The target is a type II toxin-antitoxin system PemK/MazF family toxin.

Target sequence: MFSDKRRGDIWWMVDTHRKPADTCLIRGDRPVIVVSSDSANQTGNTVTVVPMTSSPARLARGDGYCDNVLLLGYGEPSMALPRQVHGADRADLQQYLGHLTDADMRRLDAALQSALGL

Starting nanobody, numbered sequentially along the chain: QVQLVESGGGVVQTGDSLMLSCTVSGHTDEIRGLGWFRQTPRKQREFVAAIAVRDDSTIYGNSVKGRFTVSRDNAKNMVYLRMNSLKPEDTAVYFCAVKQVAIGSPVSSNYYQYWGQGTQVTVSS

Predicted structure:
């Protein structure tokens, strides 16, 4: 009835897509943030997500670099990568991890607007 | 501090079912997930199953998917592992563990802060 994926949720995503070794795209199983609307999440087999990384190299670039959003208070420091927003199969989001605070979601919203030219 | 005690291990035959229990006590307010891991004497701990506290969402290791089920009873502070269709390769010490880190990988033992002492499961041919 209602989707079990809601905007602002953090899920562990299994990465089912093979990417070339030289890709610039983030790879591997990882936390993702659901950013599709709650109404969109109730229908269809996909959701839209922003991947997260705890890579030391990406964390060292700092909050705001390439529209990235530094997220603290969720266990370990992590960076949301809004320029890599993408669709995902609902079934690949396999374990609920948490939910962004309203303040962090607003920061991510602003970063997405910047990244997407809206 | 969180304390974990596993029970229900034993010797069974190939094809049998067994249910492990884990009693969770102490400061449980910050628990985000509970996991089961297993270890044989010469291998690193292998991820078996995990369950998130918020919504009971589950994830399983590939070698046990379809045969094992993790579940909880929050009122009793218990987590369970139902093991069906047991094979000799399931022989191991089984540990329950608590994850307090929200965004840490549910399948990596590095993100689990508290561990039980383990219960032996032996599956004979």

All structures and binding outcomes here are computed predictions, and none has been measured.

## Mutant 1: A102Y+Y111W

A102Y+Y111W, both in the binder's CDR3 loop, is predicted to bind far worse than the starting design, which remains the parent sequence. In the parent, Ala102 rests against target Tyr74 and shares a backbone hydrogen bond with it, while Tyr111 touches and hydrogen-bonds to target Glu76. The mutant cannot be placed reliably on the target. Tyrosine may crowd the backbone pairing, and tryptophan lacks Tyr111's hydroxyl, but either edit could be responsible.

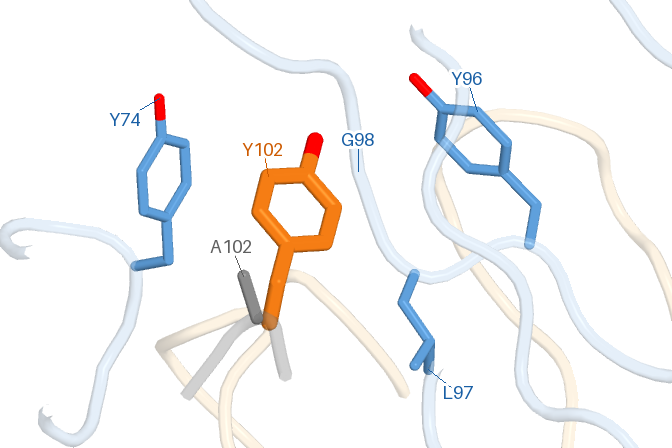
A102Y, overlaid on the parent's pose, is shown near target Tyr74, Tyr96, Leu97 and Gly98, with the old side chain gray, the new one orange and target residues blue. In every panel, a dashed line is a polar contact in that particular model; only those that persist from model to model count as bonds in the text.

## Mutant 2: V107Y

V107Y, in CDR3, gives a predicted gain and enters the parent sequence. Val107 has no consistent contact with the target, whereas Tyr107 lies against target Trp12 and Asp29 and hydrogen-bonds to both. Its longer, hydroxyl-tipped ring apparently reaches a mixed aromatic and polar patch that valine misses. This seems to outweigh the contacts that binder Ser57 and Pro106 lose with target Gln95.

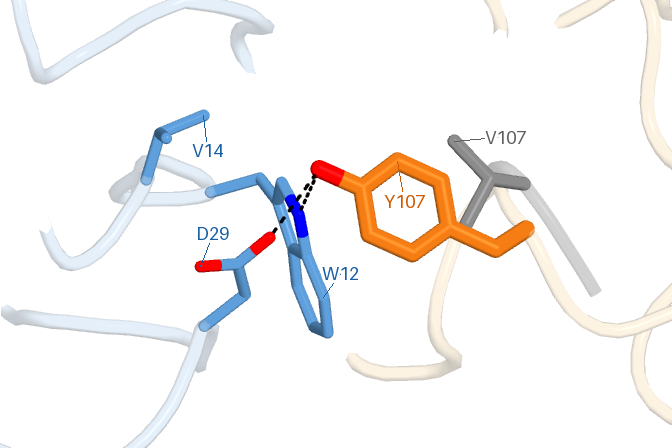
V107Y is shown with target Trp12, Val14 and Asp29.

## Mutant 3: R32L+Y111L

R32L+Y111L is predicted to bind worse and is not kept. In CDR1, Arg32 only grazes target Leu97 and Gly98, and Leu32 grazes Leu97. Leu111 still touches target Glu76 but has no hydroxyl to hydrogen-bond with it. That missing bond is a plausible cause, although the edits are not separated and other contacts shift, including a new salt bridge from binder Arg54 to target Asp9.

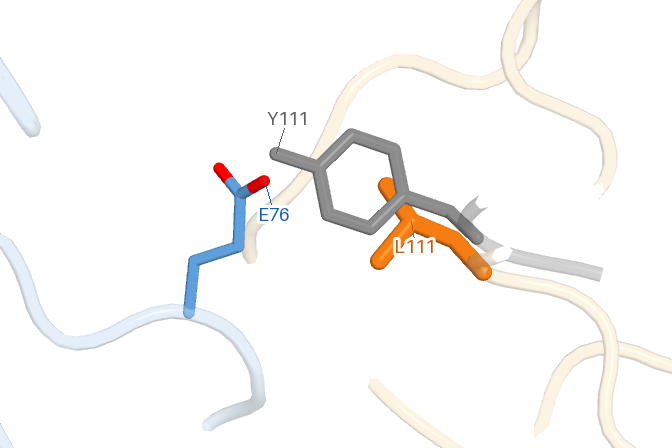
Y111L is shown with target Glu76.

## Mutant 4: T58I

With T58I, in CDR2, predicted binding is essentially unchanged, and the parent keeps threonine. Both side chains merely brush target Gln94 and Gln95, so the added hydrophobic bulk probably has little to settle against. Binder Ser57 regains a backbone hydrogen bond to Gln95, without evident benefit.

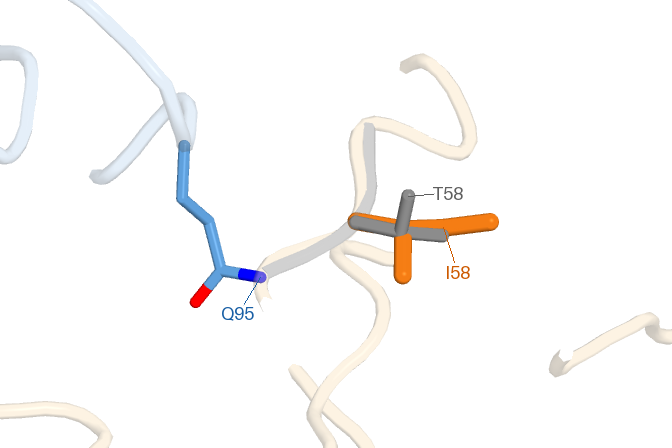
T58I is shown with target Gln95.

## Mutant 5: R32E+Y107Q

R32E+Y107Q brings a large predicted loss and is dropped. No trustworthy complex emerges, so the new contacts are unknown. Glutamine can hydrogen-bond, but it lacks the ring that Tyr107 lays against target Trp12 and Asp29. The charge reversal at binder position 32, near target Leu97 and Gly98, may also contribute.

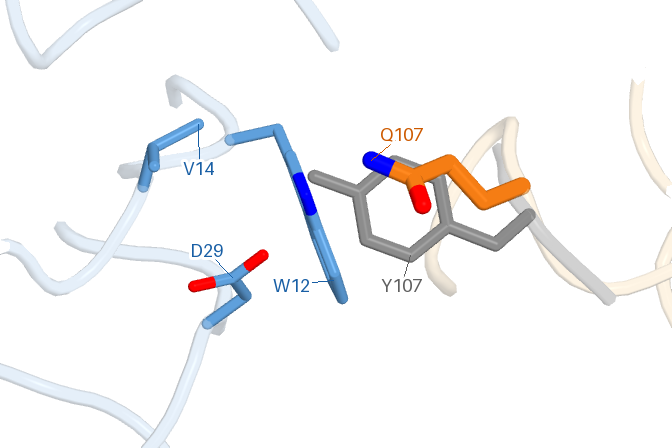
Y107Q, overlaid on the parent's pose, is shown with target Trp12, Val14 and Asp29.

## Mutant 6: I103K

I103K, in CDR3, is predicted to bind far worse, so isoleucine stays. In the parent, Ile103 nestles among target Met52, Tyr74 and Ser78, and its backbone pairs with that of Tyr74. The lysine mutant finds no dependable pose. Burying a charge in this largely hydrophobic pocket would be costly, which probably explains the result.

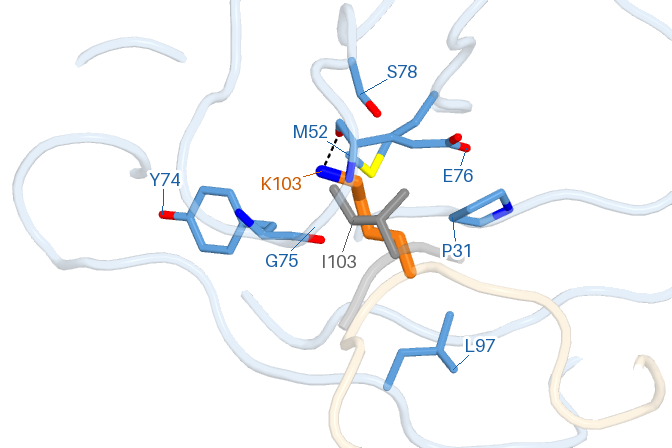
I103K is shown with target Pro31, Met52, Tyr74, Gly75, Glu76, Ser78 and Leu97.

## Mutant 7: R54Q+I103L

R54Q+I103L is predicted to bind better, and both edits join the parent sequence. In CDR2, Arg54 touches and hydrogen-bonds to target Tyr96 but sits near the like charge of target Arg6. Neutral Gln54 gives up the hydrogen bond, keeps the packing and removes the likely repulsion.

Leu103 retains the backbone bond to target Tyr74 and the contacts with Met52 and Tyr74, while exchanging Ser78 for the more hydrophobic Ile10 and Pro31. Charge relief, a better pocket fit or both could account for the gain.

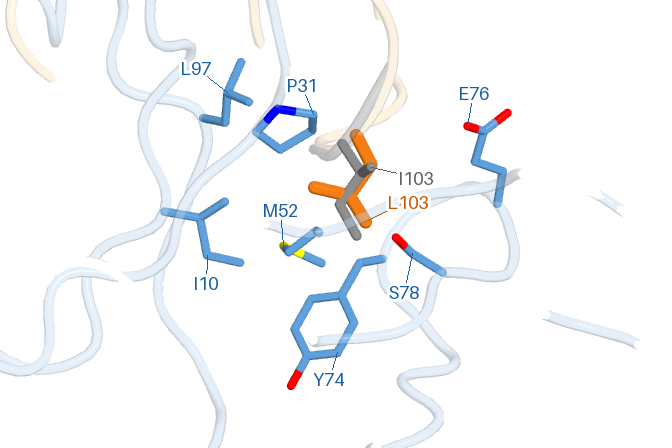
I103L is shown with target Ile10, Pro31, Met52, Tyr74, Glu76, Ser78 and Leu97.

## Mutant 8: Y107E

Y107E causes a large predicted loss, and the parent retains tyrosine. The packing and hydrogen bonds to target Trp12 and Asp29 disappear, leaving Glu107's negative charge beside that of Asp29. Binder Tyr111 also loses hold of target Glu76, although binder Pro106 regains target Gln95. Losing the ring and adding repulsion probably unsettles this stretch of CDR3.

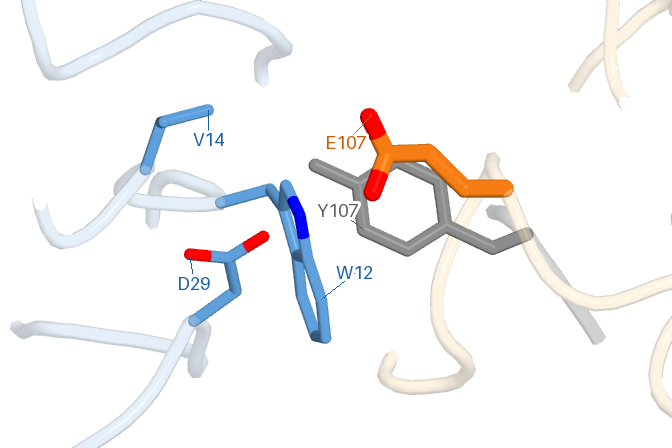
Y107E is shown with target Trp12, Val14 and Asp29.

## Mutant 9: L103Y+P106R

For L103Y+P106R, predicted binding is far worse, and neither edit is kept. The mutant has no reliable placement. Tyrosine may be too large for the pocket Leu103 fills, while arginine replaces a rigid proline that rests on target Trp12 with a flexible, charged chain. Their effects cannot be told apart here.

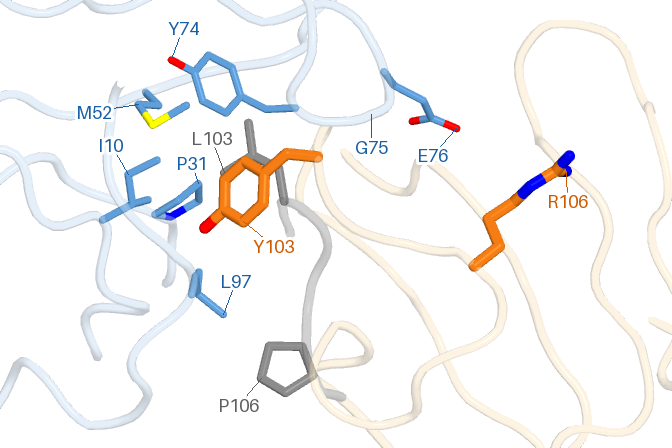
L103Y+P106R is shown with target Ile10, Pro31, Met52, Tyr74, Gly75, Glu76 and Leu97.

## Mutant 10: L103P

L103P is predicted to bind far worse and is discarded. Again, no credible complex results. Proline has no backbone NH and restricts the loop's shape, so it may disrupt the pairing with target Tyr74. It is also likely too short to fill leucine's space.

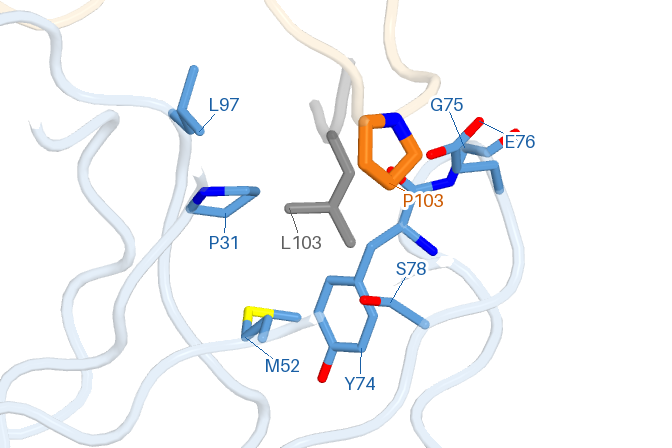
L103P, overlaid on the parent's pose, is shown with target Pro31, Met52, Tyr74, Gly75, Glu76, Ser78 and Leu97.

## Mutant 11: L103A

A large predicted loss follows L103A, so leucine stays. Alanine is uncharged and keeps an ordinary backbone, yet its pose is also uncertain. This suggests that backbone pairing is insufficient without a side chain that reaches target Ile10, Pro31 and Met52.

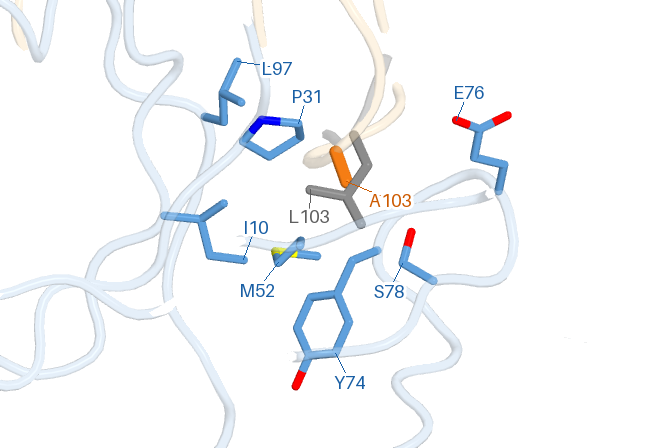
L103A is shown with target Ile10, Pro31, Met52, Tyr74, Glu76, Ser78 and Leu97.

## Mutant 12: R32K+L103Y

R32K+L103Y is predicted to bind far worse, leaving the parent sequence as it is. Neither Arg32 nor Lys32 touches the target consistently. Tyr103 still meets target Ile10 and Tyr74, but trades Pro31 and Met52 for Gly75, Leu97 and Gly98, and loses the backbone bond to Tyr74. Binder Val101 also leaves Gly75. The ring seems not to fit the pocket, making it the likelier cause, though L103Y is not tested alone.

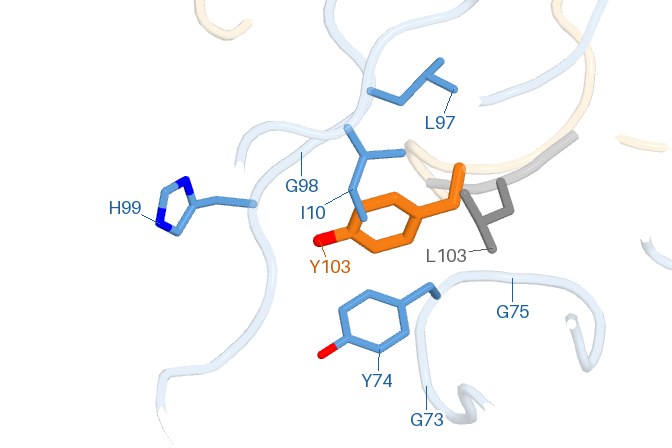
L103Y is shown with target Ile10, Gly73, Tyr74, Gly75, Leu97, Gly98 and His99.

## Mutant 13: R32L+A50L

R32L+A50L makes no clear difference to predicted binding and is not carried forward. Leu32 only skims target Leu97. In CDR2, Leu50 presses against target Gln95 in place of Ala50's backbone hydrogen bond. Binder Ser57 and Ile59 gain backbone bonds to Gln95, while binder Ala52 loses Gln95 and Leu103 loses target Ile10. These and other shifts appear to cancel.

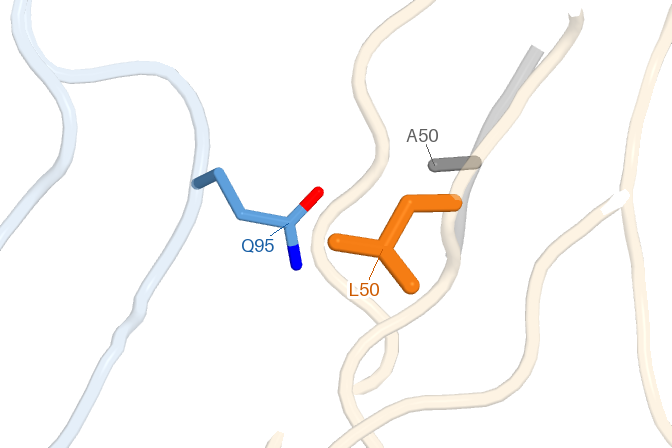
A50L is shown with target Gln95.

## Mutant 14: Q54W

Q54W is predicted to bind worse, so glutamine remains. Both side chains lie against target Tyr96, and the larger ring finds no additional partner. The contacts do not explain the loss.

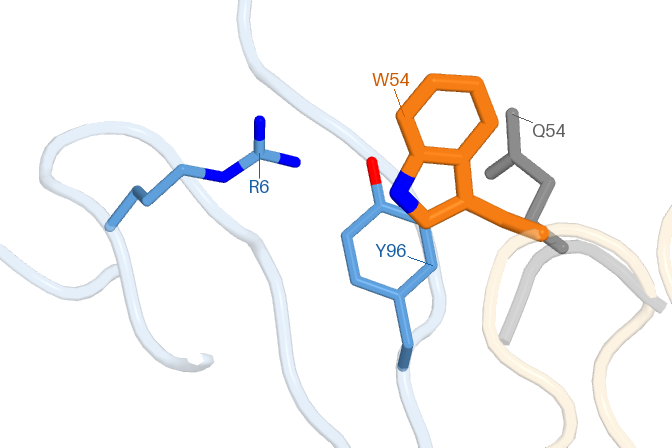
Q54W is shown with target Arg6 and Tyr96.

## Mutant 15: G33S

G33S, in CDR1, yields a predicted gain and is kept. Gly33 has no regular target contact, and Ser33 only brushes target Gln95. However, its neighbour Arg32 now hydrogen-bonds to the backbone of target Leu97. Serine allows fewer backbone shapes than glycine, so it may help indirectly by steadying the loop.

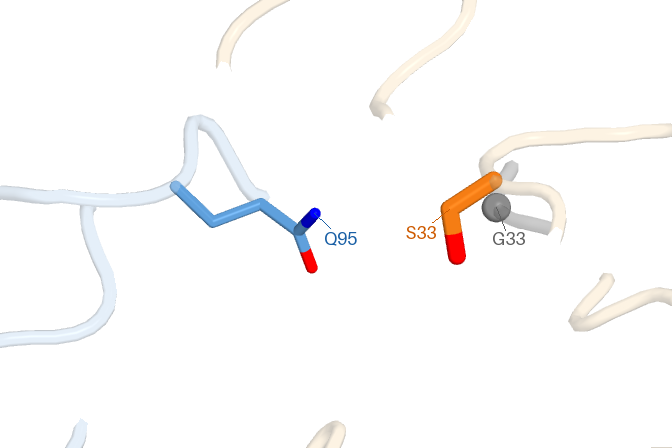
G33S is shown with target Gln95.

## What the target wants

The best design carries G33S+R54Q+I103L+V107Y. It is predicted to bind far better than the start, with moderate confidence in the modelled interface.

Final sequence: QVQLVESGGGVVQTGDSLMLSCTVSGHTDEIRSLGWFRQTPRKQREFVAAIAVQDDSTIYGNSVKGRFTVSRDNAKNMVYLRMNSLKPEDTAVYFCAVKQVALGSPYSSNYYQYWGQGTQVTVSS

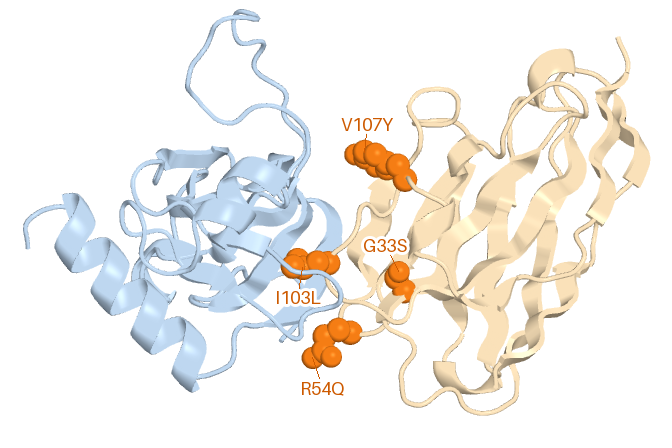
The final complex is shown with the target pale blue, the binder pale orange and the side chains that differ from the start as orange spheres.

The predictions favor a CDR3 anchored by a medium-sized aliphatic side chain, leucine or isoleucine, at binder position 103. It fills the pocket around target Pro31, Met52 and Tyr74, while the backbone at binder positions 102 and 103 pairs with Tyr74. Tyrosine at binder position 107 suits target Trp12 and Asp29. Binder Pro106 on Trp12 and Tyr111 on target Glu76 also seem worth preserving, though neither is edited alone.

Along target residues 94 to 97, the predictions favor serine at binder position 33 and, tentatively, neutral glutamine at 54. Extra hydrophobic bulk at binder positions 50 and 58 shows no benefit. They disfavor lysine, proline, alanine and probably tyrosine at 103, tryptophan at 54, and a negative charge at 107, beside target Asp29.